User: The target is a single-stranded DNA-binding protein from an unclassified Fusobacterium: MKLNNVNLIGRLTWDPEFNMSQSGSDYCKFSIAVNRPFKTDEADFIKCVAFGVKADIIKKYVHKGDRVGVSGRLQMGRYKIKDETRITYSVVVEAIELLSPKNKEIAQTNNDSWDDEDFPFL

The starting design is a 94-residue minibinder: SMKRRIKREMYRLMRRALRDIIREYSEDEDLVEEAEEALEDLEELFAGGGDVDEKELDRIANDVYSIIYEIGKDEKMDRYARRLVELERRLLAQ

Predicted complex (target, then binder):
């Protein structure tokens, strides 16, 4: 099914949450704050989940406050609270790009020629 | 090639996992529907004799992971997911 695409830019609200689930998959859960176009002090908080090697990459390179581009699909999930089934929605990550500039301007790195917008391996 | 071999291992693993899910979770209509759709996509992707699109393979792998995640506690499904991650790591190392 190719008609389920979500593309977002936002900043992580926390460091990503990494679990070895009871199901045995490594997965990574995170939330991004996506600003609303006309209300500069308001954001939508969008839940994202990444599996497999994408979880590995996020564990290594993505932290609280980083600005990311996320491409994926909207996935409904079910969970139970007090025997009541609840529905939630998350973006299942298909691609992620770290958009925050990597600032490597420590004094010892003044002669570093790397671009501030260098985004390796995302 | 090694990539092609790894992709075929991923195919066999995901096919078995999805078939087991359909059989073992038959009472959960939504879960079975997700697994049947993923299985159909998987079979279509590998229907040709050539190299398969890695982007589409990745998308199907995400489906499998997501279904296993929804199942929750299941030791057999845990083993499928762990093996699938190992194969993906090997594929990337090529």
């Amino acid at each position: 099914m190719k008609l389920n695409n979500v593309n977002l830019i936002g900043r992580l609200t926390w460091d990503p949450e990494f679990n070895m689930s009871q199901s045995g998959s490594d997965y990574c859960k995170f939330s991004i704050a996506v600003n609303r176009p006309f209300k500069t002090d308001e954001a939508d908080f969008i839940k994202c989940v990444a599996f497999g090697v994408k979880a590995d990459i996020i564990k290594k390179y993505v932290h609280k406050g980083d600005r990311v581009g996320v491409s994926g699909r909207l996935q409904m999930g079910r969970y139970k609270i007090k025997d009541e089934t609840r529905i939630t929605y998350s973006v299942v990550v298909e691609a992620i790009e770290l958009l925050s500039p990597k600032n490597k301007e420590i004094a010892q790195t003044n002669n570093d020629s790397w671009d501030d917008e260098d985004f390796p391996f995302l | 090639s090694m990539k092609r071999r790894i992709k075929r291992e991923m195919y066999r693993l995901m096919r078995r996992a999805l078939r087991d899910i359909i059989r073992e979770y038959s009472e959960d209509e939504d879960l079975v529907e997700e697994a049947e759709e993923a299985l159909e996509d998987l079979e279509e992707l590998f229907a040709g004799g050539g190299d398969v699109d890695e982007k589409e393979l990745d998308r199907i792998a995400n489906d499998v992971y997501s279904i296993i995640y929804e199942i929750g506690k299941d030791e057999k499904m845990d083993r499928y997911a762990r093996r699938l991650v190992e194969l993906e790591r090997r594929l990337l190392a090529q």

How does it sit?

Reply: Mainly on its third and fourth helices. Binder Y65, S66 and Y69 gather around target F51, while V85, E88 and L92 cover target G52 and V53. Salt bridges flank this patch. All structures and outcomes here are model predictions, and experiments might disagree.

User: The first step is Y69F, K73E and E88N. Binder Y69 rests on target Y27 and F51, E88 on V53, and K73 has no steady partner. Is the binder less effective?

Reply: Yes, far less, by prediction. No reliable pose emerges, so the start remains the incumbent. Losing the tyrosine hydroxyl or shortening residue 88 might matter.

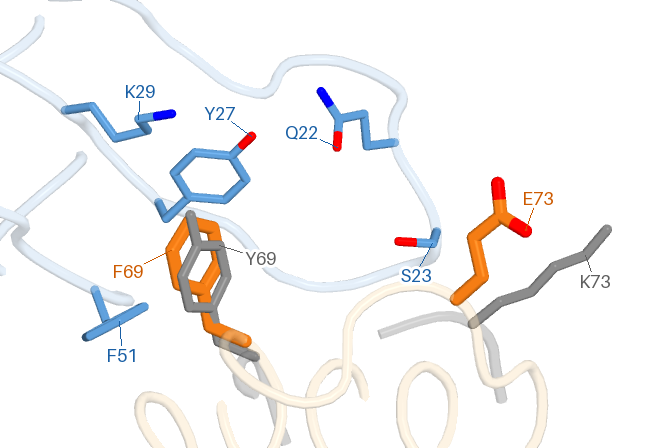
Y69F and K73E near target Q22, Y27 and F51, with old side chains gray, new ones orange and target residues blue. Each close-up shows one of several predicted models, with close polar atoms joined by dashes; some don't hold up in repeat predictions, and the text doesn't count them.

User: What's the verdict on D63N, G72L and E88L? D63 pairs with target R73, E88 meets V53, and G72 is a loop residue without lasting contacts.

Reply: Unfavourable: predicted binding is much weaker, with no dependable placement. Asparagine lacks the charge for R73, and leucine may strain a glycine loop.

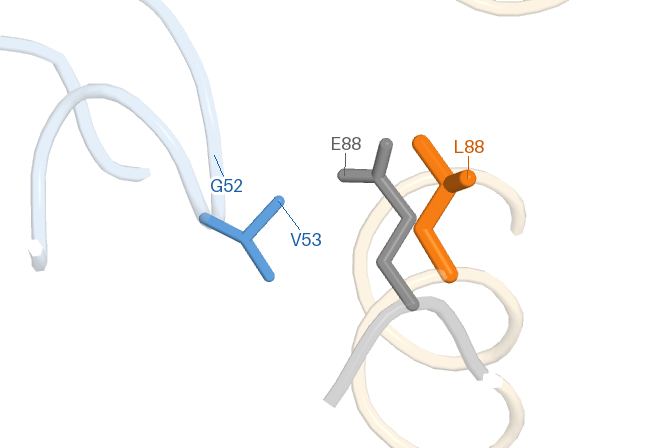
E88L beside target G52 and V53.

User: Should N62H with Y69F be avoided? N62 touches target V92 and hydrogen-bonds to the V93 backbone; Y69 lies on Y27 and F51.

Reply: Yes, predicted binding drops sharply and docking becomes uncertain. Histidine may fit poorly against that strand, though Y69F could also be responsible.

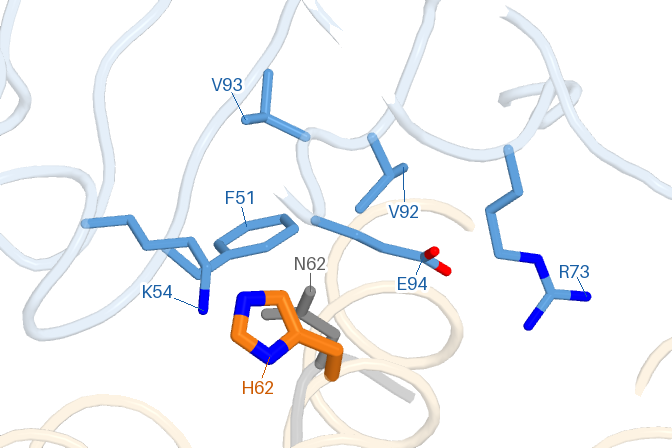
N62H near target V92 and V93.

User: What's the effect of E70D with G72W? E70 grazes target Q75, M76 and G77; G72 has no regular partner.

Reply: Negative, strongly so in the model, which finds no convincing pose. Both glycine replacements so far accompany large losses, so the loop may need its flexibility.

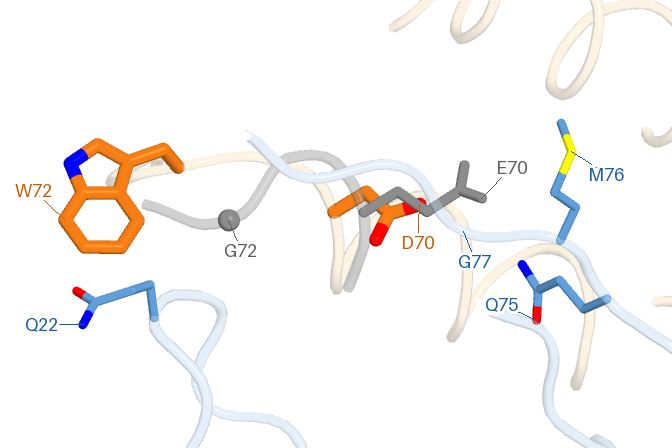
E70D and G72W near target Q22, Q75 and M76.

User: Do R19E, D58S and N62D improve binding, or are they a liability? R19 makes no steady contact, D58 pairs with target K54, and N62 meets V92 and V93.

Reply: A large predicted liability, with no trustworthy pose. Serine cannot keep the salt bridge, but the blame cannot be divided.

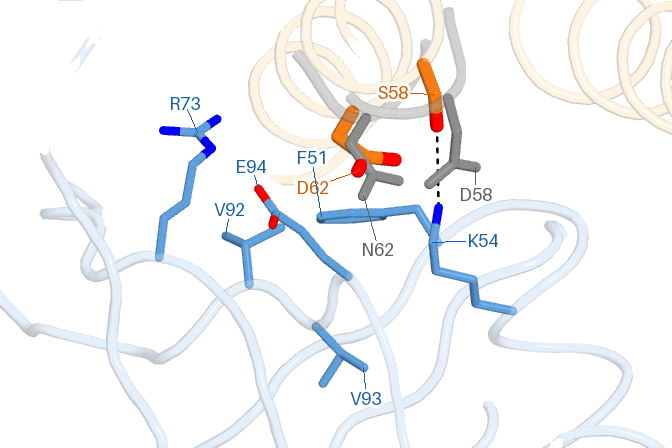
N62D and D58S near target K54, V92 and V93.

User: Do R59D, M77E and A81I make the binder less effective? R59 leans on target E94, A81 brushes S25, and M77 has no stable contact.

Reply: Yes, much less in the model, and the pose is unresolved. Aspartate could repel E94, or the other substitutions could disturb the fourth helix.

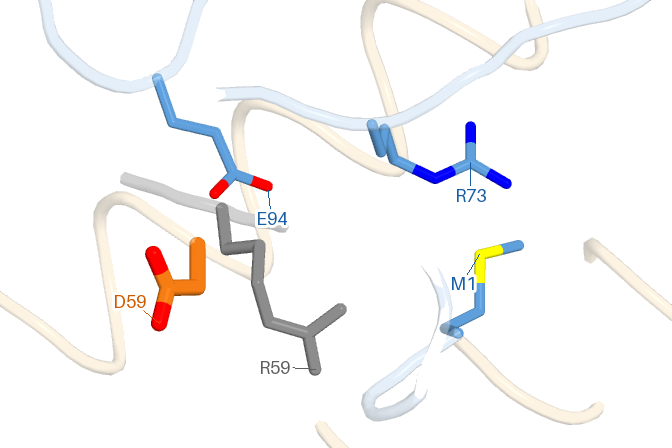
R59D near target R73 and E94.

User: What's the verdict on D78T with E88L? D78 touches target S23, and E88 touches V53.

Reply: Very unfavourable for predicted binding, without a credible pose. Both remove an acid at the interface, but neither is isolated.

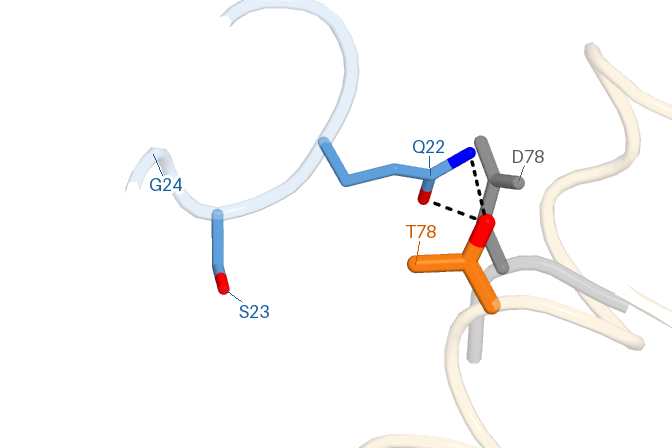
D78T near target Q22, S23 and G24.

User: Should V85L with L92V be avoided? Binder V85 sits on target G52, and L92 on V53.

Reply: No, the pair boosts predicted binding and gives the new incumbent. L85 reaches target D26 and V53 as well as G52, while binder V92 keeps its V53 contact. The longer leucine probably fills space beside the tiny glycine, although the two changes share the credit.

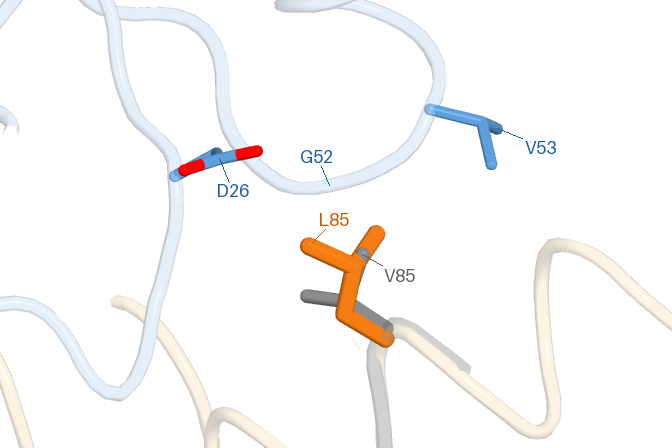
V85L against target D26, G52 and V53.

User: How about D30F with K73D? D30 forms a salt bridge with target R78, and K73 skims Q22.

Reply: Positive, by prediction, and both carry forward. F30 lies against target M76 and R78, while binder D28 and E70 take over pairing with R78. Binder E34 replaces E70 in hydrogen-bonding to Q75, and D73 has no steady contact. The ring plausibly adds nonpolar burial while neighbouring acids satisfy the arginine.

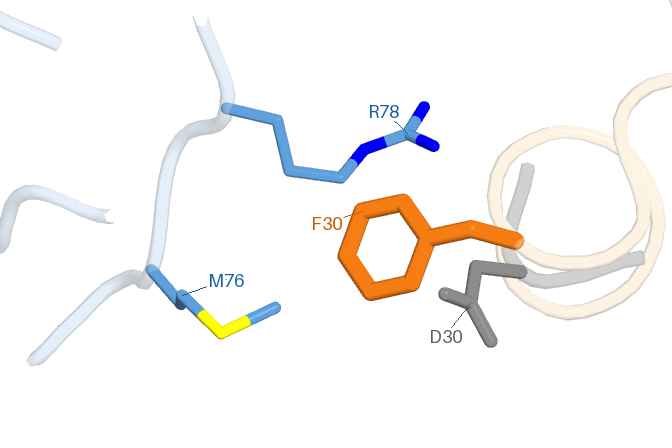
D30F against target M76 and R78.

User: Are D78T, R82E and E88R an improvement or a liability? D78 touches target S23, R82 grazes S23 and G24, and E88 meets V53.

Reply: A severe liability in the model, which cannot settle on a pose. Two charge reversals may upset the fourth helix's interactions.

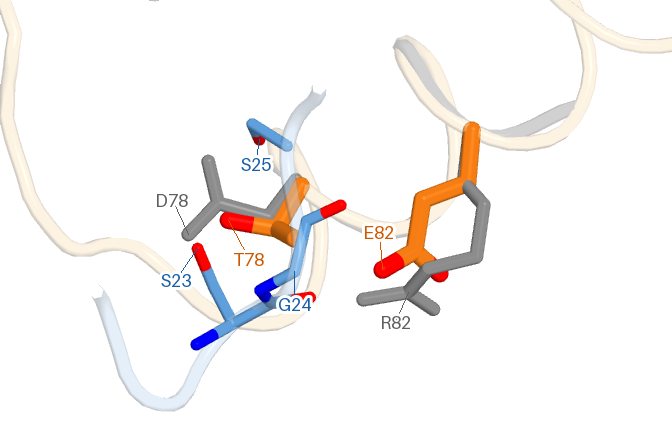
D78T and R82E near target S23, G24 and S25, overlaid on the incumbent's pose.

User: Does R59K with R82F make it less effective? R59 lightly touches target R73 and E94, and R82 brushes S23 and G24.

Reply: Yes, predicted binding is far weaker. F82 covers target S23 through S25, and K59 grazes M1 and E94. Binder S66 gains a hydrogen bond to Q75, but the salt bridges from D28 to target R78 and D41 to target K2 disappear. The ring may suit this polar loop poorly, or the binder may shift.

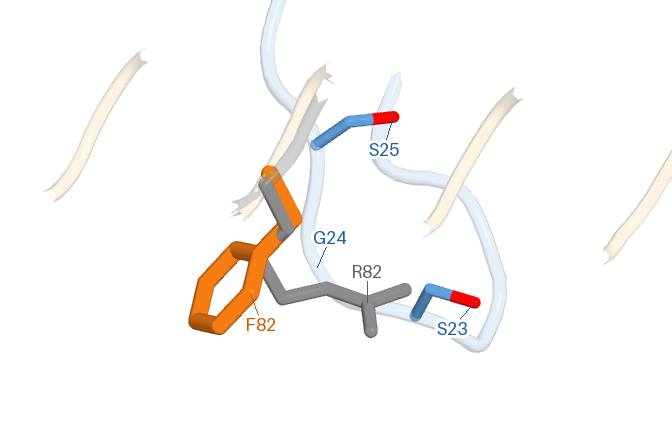
R82F beside target S23, G24 and S25.

User: What's the verdict on I60V, R82K and R83E? Only R82 touches the target, faintly, at S23 and G24.

Reply: Favourable: predicted binding improves, and all three join the incumbent. K82 rests on target G24 and hydrogen-bonds to its backbone, which suits a flexible donor. V60 and E83 make no steady contact, but could contribute indirectly.

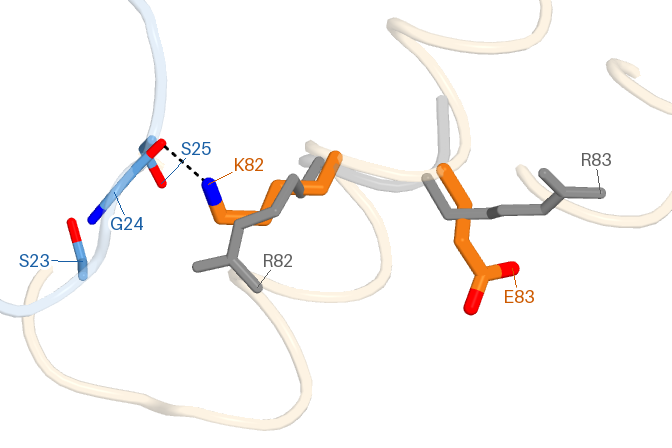
R82K and R83E near target S23, G24 and S25.

User: Should L85I with V92K be avoided? L85 spans target D26, G52 and V53; binder V92 touches V53.

Reply: Yes, computed binding drops. K92 still meets V53, but I85 keeps only G52, as valine did. Branching near the backbone seems to cost reach, though lysine may also hurt.

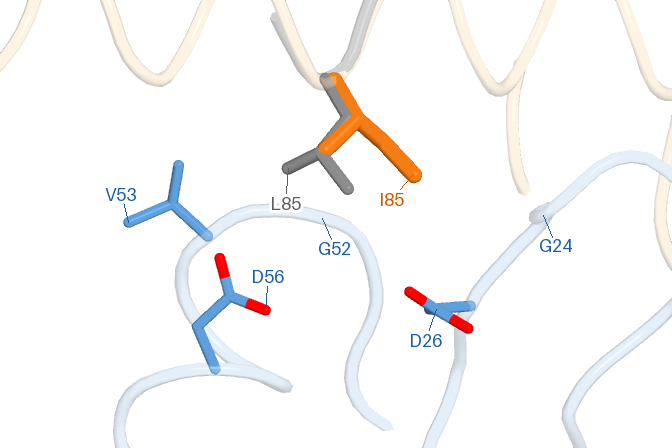
L85I near target D26, G52 and V53.

User: What do K3R and N62D do? K3 has no steady partner; N62 holds target V92 and the V93 backbone.

Reply: Neutral, as predicted, so neither is kept. D62 trades those contacts for target F51 and a salt bridge with K54, perhaps an even exchange. R3 stays unengaged. Binder Y65 and S66 gain D26 and Q75, while D78 loses S23.

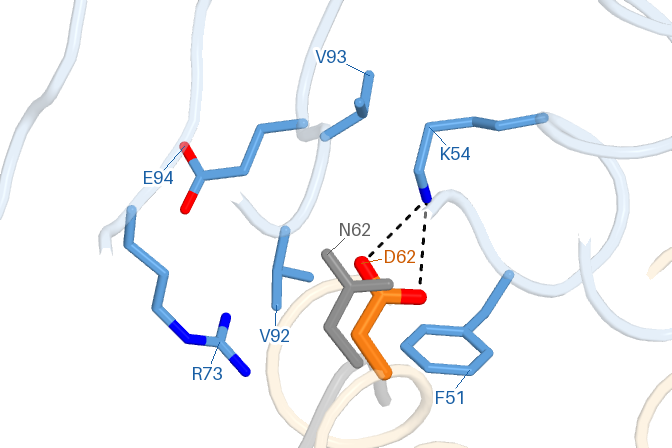
N62D among target F51, K54, V92 and V93.

User: Does E34M with N62D help or hinder? E34 now only grazes target Q75 and M76, and N62 again meets V92 and V93.

Reply: Neither; predicted binding is about the same, and the incumbent stays. M34 brushes Q75, D62 again pairs with K54, and binder E70 bonds to the R78 backbone. Aspartate looks tolerable here, so its earlier failure may reflect its companions or the earlier background.

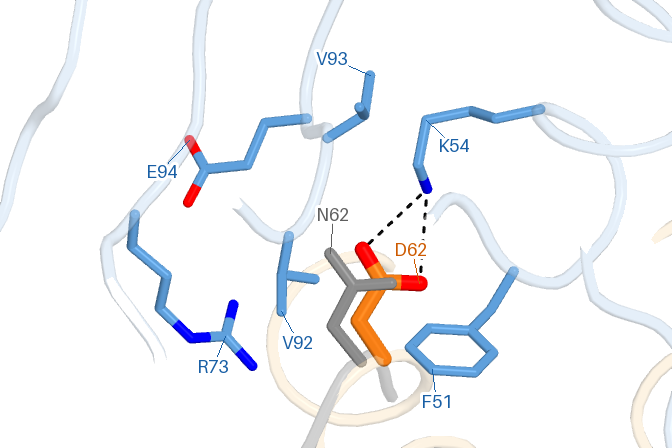
N62D near target K54, V92 and V93.

User: Does Y69T with E70W make it less effective? Y69 lies on target Y27 and F51 and hydrogen-bonds to K29; E70 pairs with R78.

Reply: Yes, the model expects weaker binding. T69 scarcely reaches the rings, and W70 gives up the salt bridge to rest on Q75 and G77. Binder S66 gains Q75, but N62 loses its backbone bond. The new contacts apparently cannot repay the losses.

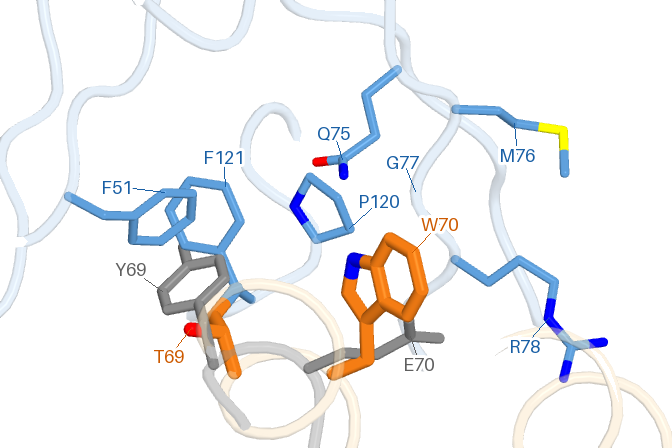
Y69T and E70W near target F51, Q75, G77 and R78.

User: What's the verdict on Y65T with Y69V? Y65 covers target F51 and G52; Y69 engages Y27, F51 and K29.

Reply: Unfavourable, with far weaker predicted binding. T65 keeps only F51 and V69 only Y27, while binder N62 meets F51 and loses its V93 bond. Small side chains probably leave the aromatic patch poorly covered.

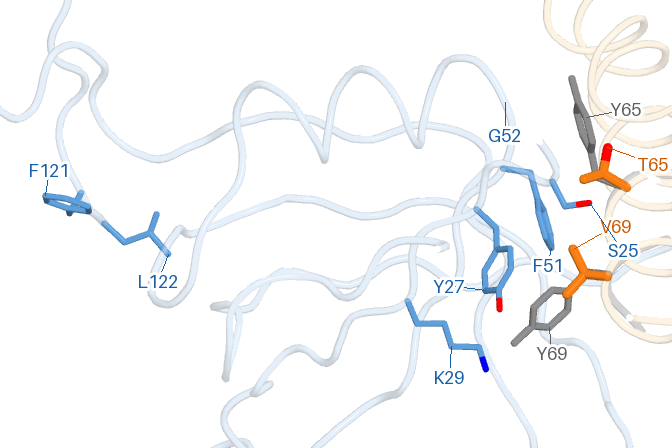
Y69V and Y65T near target Y27, K29, F51 and G52.

User: Should F30D with D58S be avoided? F30 lies on target M76 and R78, and D58 pairs with K54.

Reply: Yes, predicted binding falls. D30 regains its R78 salt bridge, but D28 and E70 lose theirs and the M76 contact goes. S58 only hydrogen-bonds to K54. This fits a benefit from phenylalanine, without isolating it.

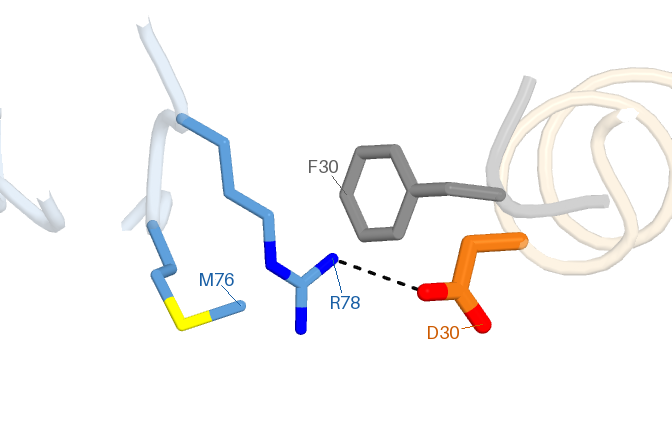
F30D beside target M76 and R78.

User: What's the effect of Y65D with E88S? Y65 covers target F51 and G52, and E88 touches V53.

Reply: Negative, by prediction. D65 keeps only F51, S88 hardly reaches V53, and binder L85 loses V53 too. Short polar residues likely loosen this nonpolar patch.

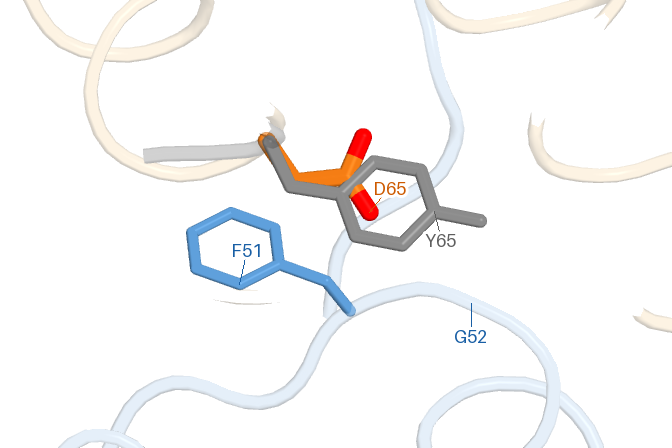
Y65D near target F51 and G52.

User: Which design comes out best, and what does this target want?

Reply: The best carries D30F, I60V, K73D, R82K, R83E, V85L and L92V: SMKRRIKREMYRLMRRALRDIIREYSEDEFLVEEAEEALEDLEELFAGGGDVDEKELDRVANDVYSIIYEIGDDEKMDRYAKELLELERRLVAQ

Its modelled interface is confident, and its predicted binding is far better than the start's.

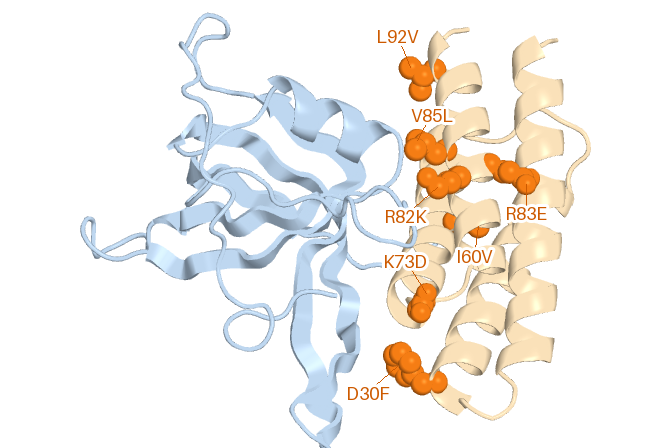
The final complex, with the target pale blue, the binder pale orange and side chains changed from the start as orange spheres.

The predictions favour a well-covered centre: binder tyrosines at 65 and 69 around target F51, with L85, E88 and V92 over V53. They also favour phenylalanine at 30 against target M76 and R78, and lysine at 82 for the G24 backbone. Around these, charges complement the target: binder D28 and E70 with R78, D41 with K2, D58 with K54, D63 with R73, R59 with E94, and R89 with D56. Position 62 accepts asparagine or aspartate.

They disfavour shrinking the tyrosines, isoleucine or valine at 85, bulk at G72, phenylalanine or glutamate at 82, and replacing E88, even with leucine. Every substitution comes with others, however, so each preference remains an inference.